# Designing a minibinder for a DinB family protein

A tryptophan sits on a loop of this target, offering a broad aromatic ring to whatever comes near. Beside it lie helices carrying several histidines and a short turn between two strands. The target is a DinB family protein from a Gemmatimonadales bacterium, and the binder is a helical miniprotein of 87 residues. All structures and binding outcomes here are computed, and none is measured.

Target sequence: MHPELDHHARLLRYDAWANAEAVSSLGRGTPSAQALRWMGHIVGSELLWISRLTEEPPRLAVWPELDVEAAAARVDELARAWPSYLSGVGAEDLGDGVAYRNSLGEFWTSTVGDILTHVVIHSAYHRGQIAAAVRSAGGEPAYTDFIHAARRDLIE

Starting binder: GLNLNIPLSDAEIQRLTNDALEKLTPEQKIEIADILKSGSMGKKELFKKIMSQAGITDYDPNGKYFESIADTFIDQVYDILVKNPDA

This is the structural model for those sequences.
Amino acid sequence: MHPELDHHARLLRYDAWANAEAVSSLGRGTPSAQALRWMGHIVGSELLWISRLTEEPPRLAVWPELDVEAAAARVDELARAWPSYLSGVGAEDLGDGVAYRNSLGEFWTSTVGDILTHVVIHSAYHRGQIAAAVRSAGGEPAYTDFIHAARRDLIE
Amino acid sequence: GLNLNIPLSDAEIQRLTNDALEKLTPEQKIEIADILKSGSMGKKELFKKIMSQAGITDYDPNGKYFESIADTFIDQVYDILVKNPDA
């Protein structure tokens, strides 16, 4: 197994764990509407990126209307979908260009490797927004720092 | 139709936002993004422009909850077209 591909796979396992912690934090009470909206966006955007990588139709709107249970189900789906996608990817494929249209209809090309990196970083960005919204609503946010997960062997 | 005389939840407004933007051309979406970045149009006026472009005309523009619905709608459009256009 190539080290570069192993690194991407490990980051996506972290992402799955962190998203599961985040959605769990929404289920411990009445969720902030804004926190739930950001959680929906994370799962919607990850499913969109899979659709672009596999050249299949999107499975969900990028800003979907989900309740907590539906969001949790999508987090579980993604935890299976990323390993499934990666099982067909070799290290030589990471440099391949992937064409897509953004929400404005503009054409872009990004490499497979950059897309995999983007998914993890983009989700972390929005998990920060979720944590702030959960705290503002009086709840307890999940602690999803990468180094925390790595030190505690939470990444499987 | 769209009923501006009842309060809508953020989720119901998100459905409207998704439906409306799906009906717009890329050129229309770019124009709207430019308006949002420049701040050249008020949220109620921009709401009406987007509804018209999407062909959504069956609503009361003097509805009791128009301002609050339009405010939330335009914030959601900003997220889709300006903040995270690439996802």
């Amino acid at each position: 197994m190539h080290p570069e591909l192993d690194h991407h796979a490990r980051l996506l396992r972290y992402d799955a764990w962190a998203n599961a912690e985040a959605v769990s934090s929404l289920g411990r009470g009445t969720p902030s509407a804004q926190a739930l909206r950001w959680m929906g966006h994370i799962v919607g955007s990850e499913l969109l990126w899979i659709s672009r990588l596999t050249e299949e139709p999107p499975r969900l709107a990028v800003w979907p209307e989900l309740d907590v249970e539906a969001a949790a189900a999508r987090v579980d789906e993604l935890a299976r979908a990323w390993p499934s996608y990666l099982s067909g990817v070799g290290a030589e494929d990471l440099g391949d260009g992937v064409a897509y249209r953004n929400s404005l209809g503009e054409f872009w090309t990004s490499t497979v490797g950059d897309i995999l990196t983007h998914v993890v970083i983009h989700s972390a960005y929005h998990r920060g927004q979720i944590a702030a919204a959960v705290r503002s609503a009086g709840g307890e946010p999940a602690y999803t720092d990468f180094i925390h997960a790595a030190r505690r062997d939470l990444i499987e | 139709g769209l009923n501006l005389n009842i309060p809508l939840s953020d989720a119901e407004i998100q459905r409207l936002t998704n439906d409306a933007l799906e009906k717009l051309t890329p050129e229309q979406k770019i124009e709207i993004a430019d308006i949002l970045k420049s701040g050249s149009m008020g949220k109620k006026e921009l709401f009406k422009k987007i509804m018209s472009q999407a062909g959504i005309t069956d609503y009361d523009p003097n509805g009791k909850y128009f301002e609050s619905i339009a405010d939330t709608f335009i914030d959601q459009v900003y997220d889709i077209l300006v903040k995270n256009p690439d996802a």

That tryptophan is the target's W63. The binder meets the site with helices 1, 2 and 4 and a C-terminal tail. Every substitution below is in the binder, and each mutant is built on the best design so far.

## The tail and the end of helix 4

The first mutant combines L81->V and N84->T. L81 rests against the target's S103 and L104, while N84 only grazes the target's H41, W63, S103, H122 and H126. The pair leaves the binder's predicted hold looser than in the starting design, which stays. No reliable bound arrangement emerges, so the contacts cannot explain the loss.

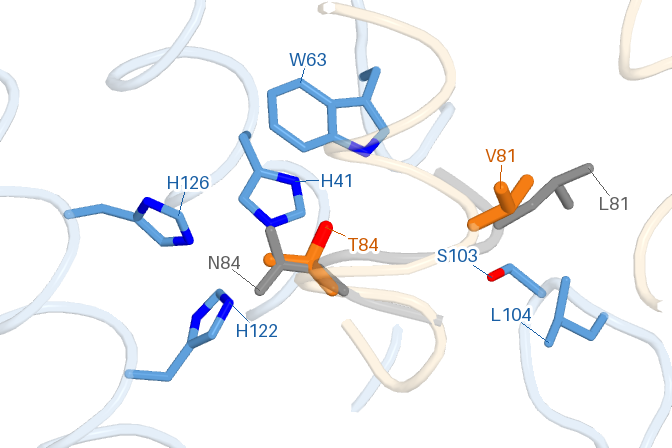
L81->V and N84->T near the target's W63, S103, L104 and H126, with old side chains gray, new ones orange and target residues blue. Each close-up shows one of several predicted models, with close polar atoms joined by dashes; the description keeps to bonds found in a majority of the models.

Next, N84->Y replaces the same lightly engaged asparagine on its own. The binder is now predicted to bind far more readily, and this becomes the best design so far. Y84 packs against the target's W38, W63, Y125 and H126 and hydrogen bonds to its Y125 and Q129. Tyrosine probably suits this pocket because its ring reaches aromatic walls that asparagine cannot fill, while its hydroxyl can satisfy polar partners.

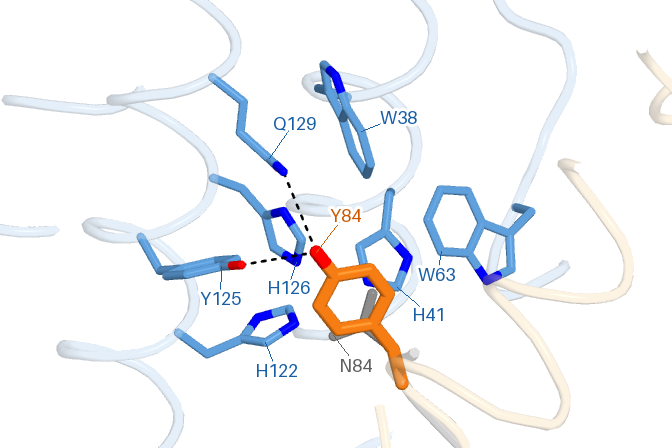
N84->Y among the target's W38, W63, Y125, H126 and Q129.

D79->N and L81->I come together. D79 forms a salt bridge with the target's R37 and touches W63, and L81 lies on the target's S103 and L104. In the model, the pair seems unfavorable to binding and is dropped. N79 keeps the W63 contact but loses the salt bridge, I81 touches only L104, and the binder's Q14 loses its hydrogen bond to R37. Removing the charge opposite an arginine is a plausible cause, though the isoleucine may contribute.

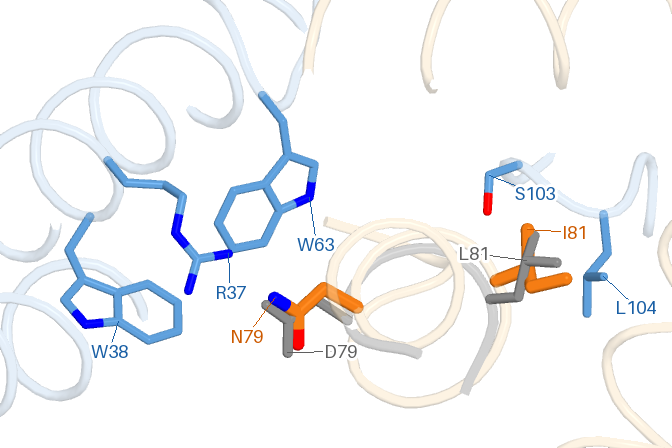
D79->N and L81->I beside the target's R37, W63, S103 and L104.

I30->L changes a helix 2 residue that just brushes the target's L104, and Y84->R replaces the tyrosine in the aromatic pocket. Against the best design so far, they are predicted to make a much poorer binder, so neither is kept. The complex has no dependable pose. Trading a well-packed ring for a flexible, charged chain is the likelier culprit, but this mutant does not separate the two changes.

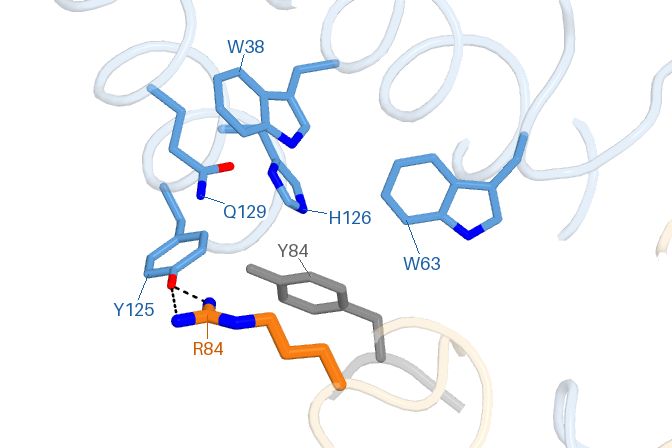
Y84->R with the target's W38, W63, Y125, H126 and Q129.

## Polar contacts along the two target loops

The next mutant carries R15->I and K29->M. R15 makes a salt bridge with the target's E65, while K29 hydrogen bonds to the backbone of the target's S103 and leans on L104. The modelled hold is far looser, and the pair is discarded. I15 still touches E65 and M29 still touches L104, but both polar links vanish. So do the hydrogen bonds from the binder's Y84 to Y125 and from its A87 to the target's S45. Hydrophobic contact alone apparently cannot replace what these basic side chains supply.

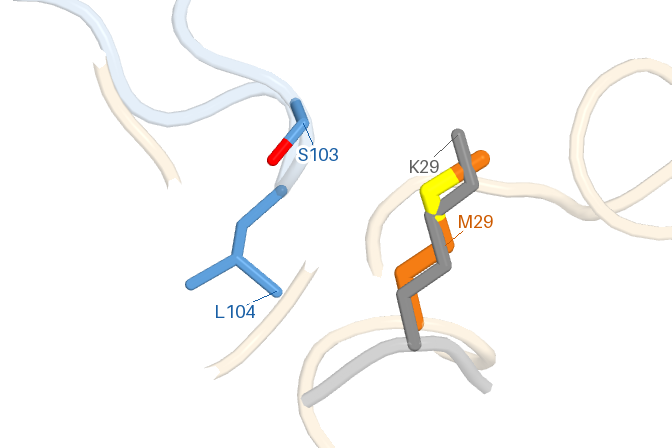
K29->M next to the target's S103 and L104.

Q76->W, D79->Y and P85->S arrive as a set. Q76 skims the target's R37, D79 pairs with that arginine, and P85 packs on the target's L104 while its backbone bonds to S103. The binder is now expected to bind much less readily, and the set is left behind. W76 packs on R37 and W63, and the binder's D10 picks up a salt bridge to R37. However, Y79 cannot keep its own, S85 retains only part of the bonding to S103, and the binder's I80 loses its bond there. The binder's Q14 also shifts from R37 to the backbone of the W63 loop. The added rings probably fail to repay this disruption.

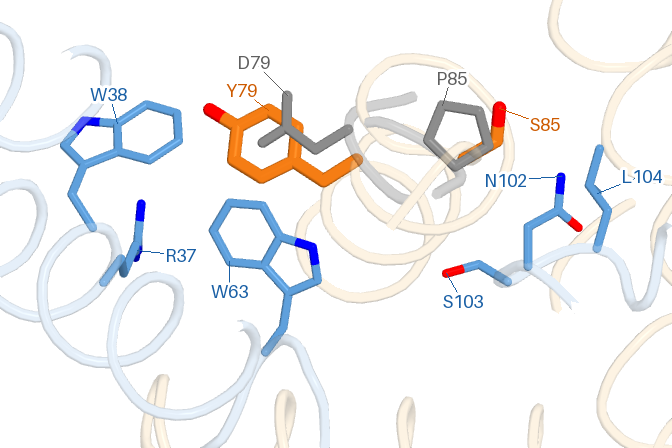
P85->S and D79->Y near the target's R37, W63, S103 and L104.

K29->I, L81->F and A87->P follow. K29 and L81 both engage the target's S103 and L104, and the backbone of the terminal A87 hydrogen bonds to the target's S45, W49, H118 and H122. The computed result seems strongly unfavorable to binding, so the best design so far stands. No convincing pose remains to inspect. Isoleucine cannot make lysine's hydrogen bond and proline restricts the backbone, so either could be costly, as could the bulkier phenylalanine.

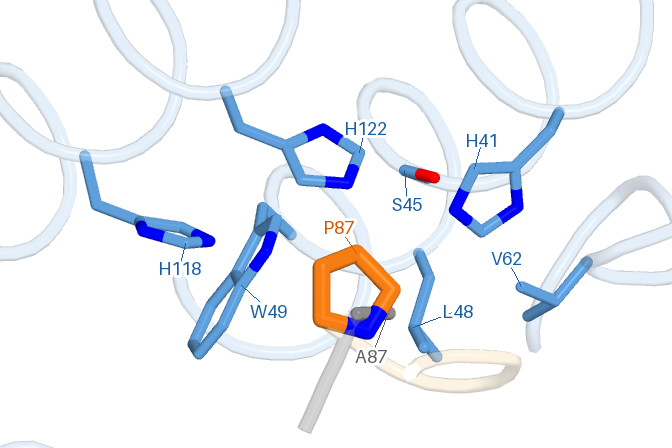
A87->P by the target's S45, W49, H118 and H122.

I80->V shortens a side chain that packs on the target's W63, at a position whose backbone bonds to the target's S103. It is predicted to leave the binder about as good as before, and I80 stays. Valine preserves both interactions, suggesting that isoleucine's extra carbon adds little.

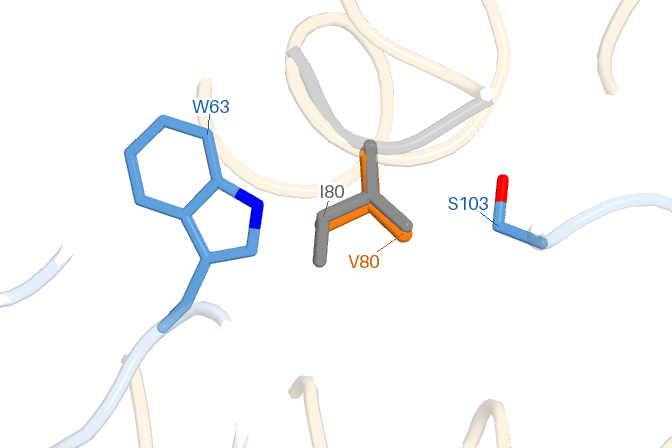
I80->V with the target's W63 and S103.

A11->S, Q14->H and D86->G span helix 1 and the tail. A11 touches the target's E65, Q14 bonds to its R37 and packs on W63, and D86 bonds to its R52 and N102. Together they leave the predicted hold much looser and are not carried forward. The binder cannot be placed with confidence. Disturbing polar contacts in both regions might be responsible, but no single substitution can be blamed.

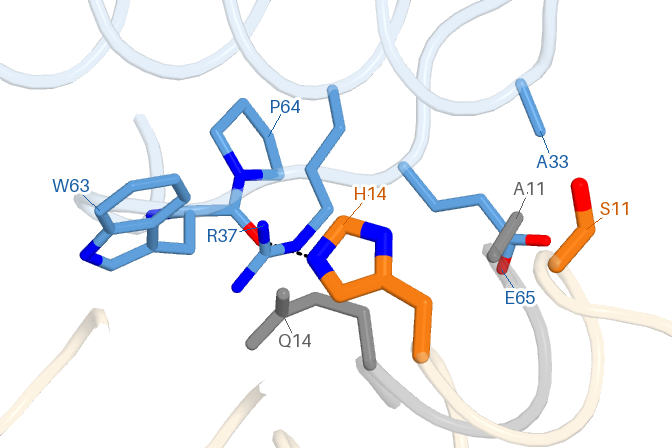
Q14->H and A11->S near the target's R37, W63 and E65.

## The C-terminus and the edges of the interface

Q76->M alters the residue skimming the target's R37, and A87->G removes the methyl group from the terminal residue, whose backbone bonds to the target's S45, W49, H118 and H122. The binder is now predicted to bind more readily, making this the best design so far. M76 packs against R37, perhaps along the nonpolar stem of the arginine. G87 shows a backbone bond only to S45 in this model, and the binder's P26 loses touch with the target's G105. Better packing or a freer terminus could help, but the contacts do not clearly account for the gain.

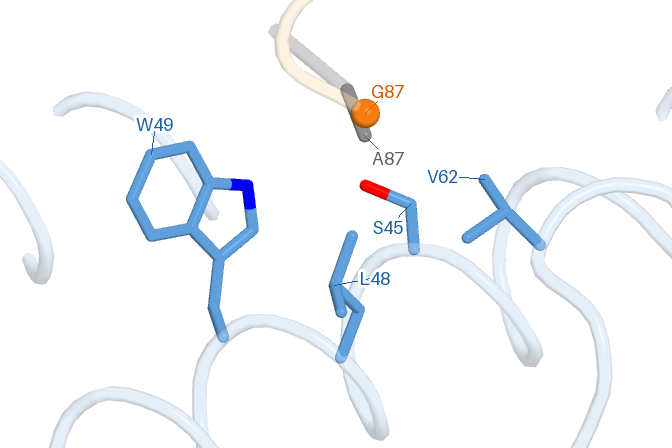
A87->G beside the target's S45, L48, W49 and V62.

G1->S, A33->R and K83->L come next. The binder's G1 has no lasting contact, its A33 barely reaches the target's L104, and its K83 grazes the target's Y125. The trio seems favorable to predicted binding, and all three are kept. R33 packs on L104, while S1 and L83 make no steady contact. The binder's P26 returns to G105 and its K29 bond to S103 is recovered, although L81 slips off S103. The long arginine may help helix 2 settle on this turn, but indirect effects of the other two remain possible.

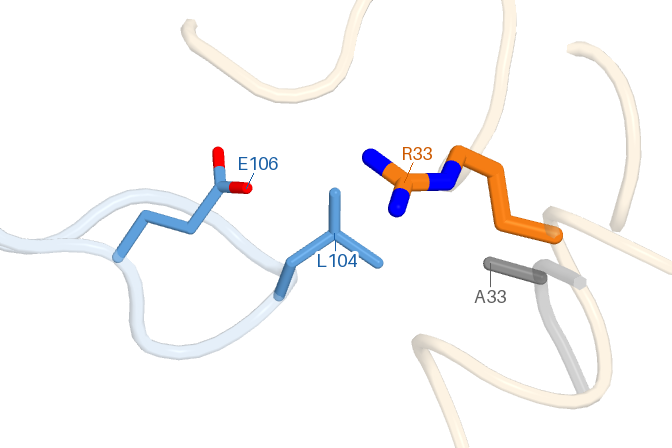
The binder's A33->R next to the target's L104 and E106.

I80->Q puts a polar side chain where isoleucine lies against the target's W63 and bonds through its backbone to S103. Against the best design so far, predicted binding is essentially unchanged, so I80 remains. Glutamine keeps both interactions, as valine does. This position apparently accepts varied side chains, which makes sense when its hydrogen bond comes from the backbone.

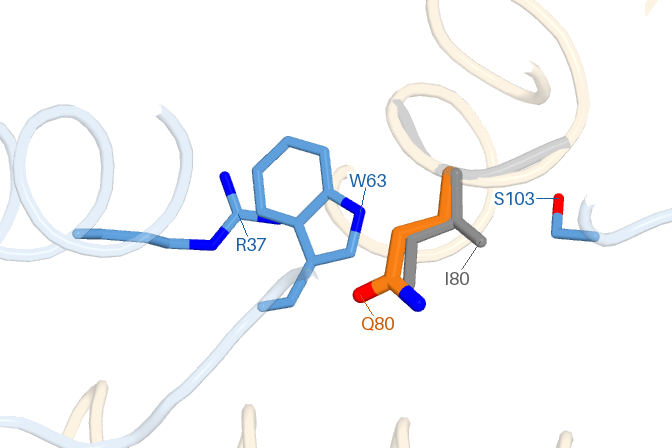
I80->Q near the target's R37, W63 and S103.

P85->I and G87->D both change the tail. P85 engages the target's S103 and L104, and in the current model the backbone of G87 bonds to the target's W49 and H118. The computed hold becomes far looser, and the pair is set aside. Both positions keep those contacts, and D87 adds packing on the target's L48 and V62. Elsewhere, the binder's P26, I80 and L81 lose contacts with the target's G105, S103 and L104, respectively. Losing proline's rigidity, or pressing a charge against nonpolar residues, may pull the binder away from the turn.

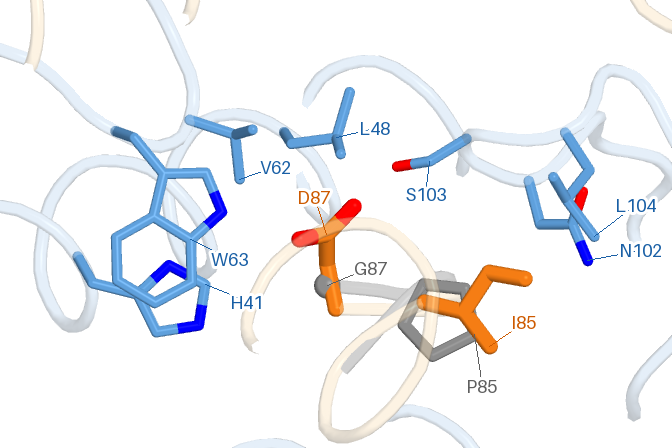
G87->D and P85->I with the target's L48, V62, S103 and L104.

E67->D shortens an acidic residue on helix 4 that has no regular contact with the target. The binder is expected to bind about as before, and E67 is retained. D67 makes no steady contact either, as one might expect for a conservative change away from the interface.

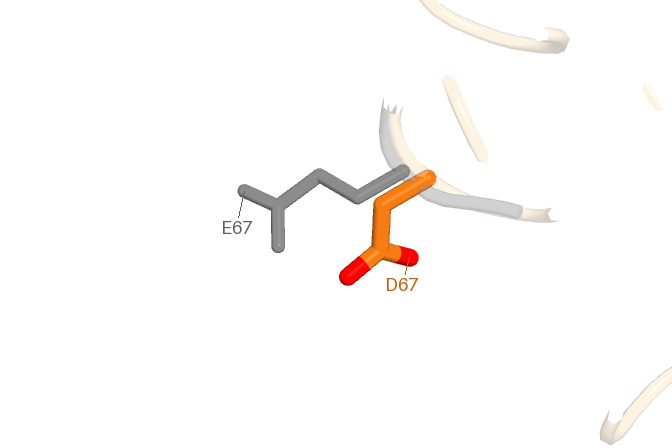
E67->D, with no target residue close enough to be drawn.

N18->V, M76->W and G87->L make up another mutant. N18 hydrogen bonds to the backbone of the target's W63, M76 rests on its R37, and G87 bonds to its W49 and H118. In the prediction, the combination seems highly unfavorable to binding and is not adopted. There is no trustworthy pose to explain why. Valine lacks asparagine's bonding group, and the two larger side chains might crowd their surroundings.

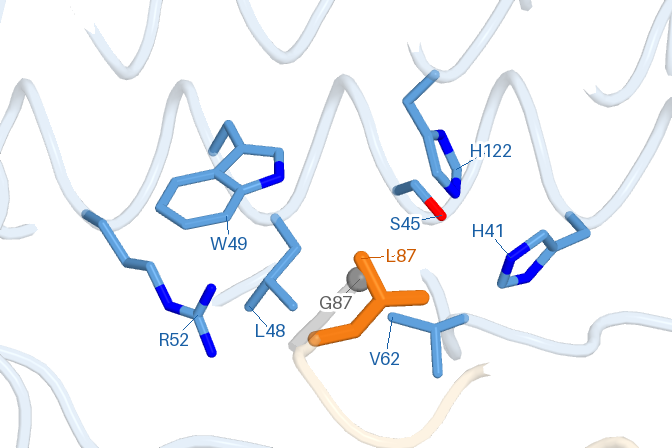
G87->L among the target's S45, L48, W49, R52 and H122.

## The strands and the turn between them

D86->W replaces an aspartate that hydrogen bonds to the target's N102 and, through its backbone, to R52. Against the best design so far, it is predicted to make a poorer binder, so D86 stays. W86 keeps the R52 bond and spreads over the target's Y100, N102, E106, F107 and W108, but the hydrogen bond to N102 is gone. The binder's P85 shifts from L104 to N102, its L81 regains S103, and its P26 leaves G105. More contact surface apparently does not make up for a lost polar link and a repositioned tail.

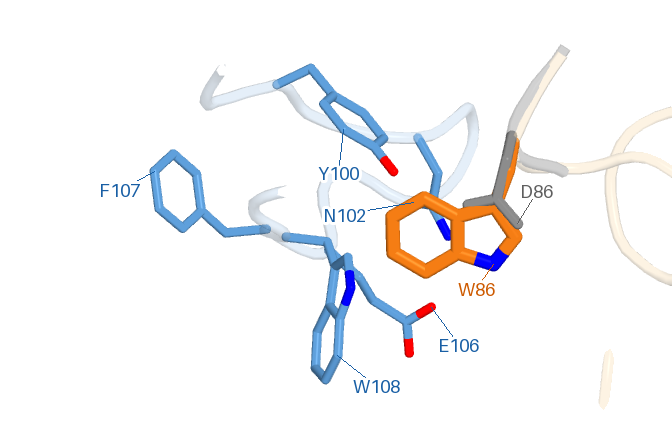
D86->W against the target's Y100, N102, E106, F107 and W108.

I30->F enlarges a helix 2 residue that now packs on the target's L104. It leaves the modelled hold much as it was, and I30 is kept. F30 touches L104 and also reaches the target's E106. There seems to be room for a ring at this edge, but little to gain from one.

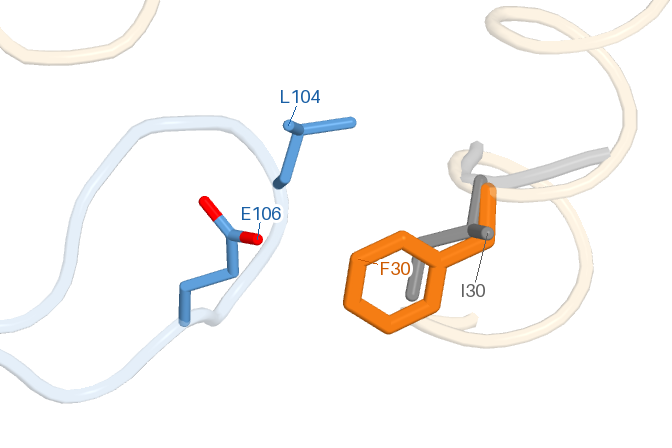
I30->F beside the target's L104 and E106.

## What this target wants

The best design overall carries G1->S, A33->R, Q76->M, K83->L, N84->Y and A87->G. It has a confidently modelled interface and is predicted to bind far better than the starting design.

Final binder: SLNLNIPLSDAEIQRLTNDALEKLTPEQKIEIRDILKSGSMGKKELFKKIMSQAGITDYDPNGKYFESIADTFIDMVYDILVLYPDG

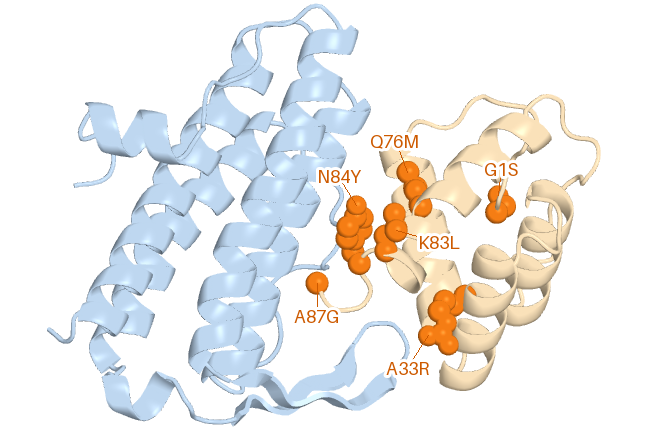
The whole final complex, with the target pale blue, the binder pale orange and side chains that differ from the start shown as orange spheres.

Above all, the predictions favor tyrosine at binder position 84, packed among the target's W38, W63, Y125 and H126 and bonded to Y125 and Q129. It is the only gain traced to a single substitution.

Around it, they favor keeping the polar network: the binder's D79 and Q14 on the target's R37, R15 on E65, N18 on the W63 backbone, K29 on the S103 backbone, and D86 on N102 and R52. The binder's L81, P85 and R33 cover the target's L104, M76 lies along R37, and a small terminal residue offers its backbone to W49 and H118. Most of these preferences rest on combined substitutions and are less certain.

Binder positions 30, 67 and 80 tolerate the single changes tried. The predictions argue against removing charged or hydrogen-bonding partners from the network, replacing P85, or adding bulk at positions 86 and 87, even when the larger side chain touches more of the target.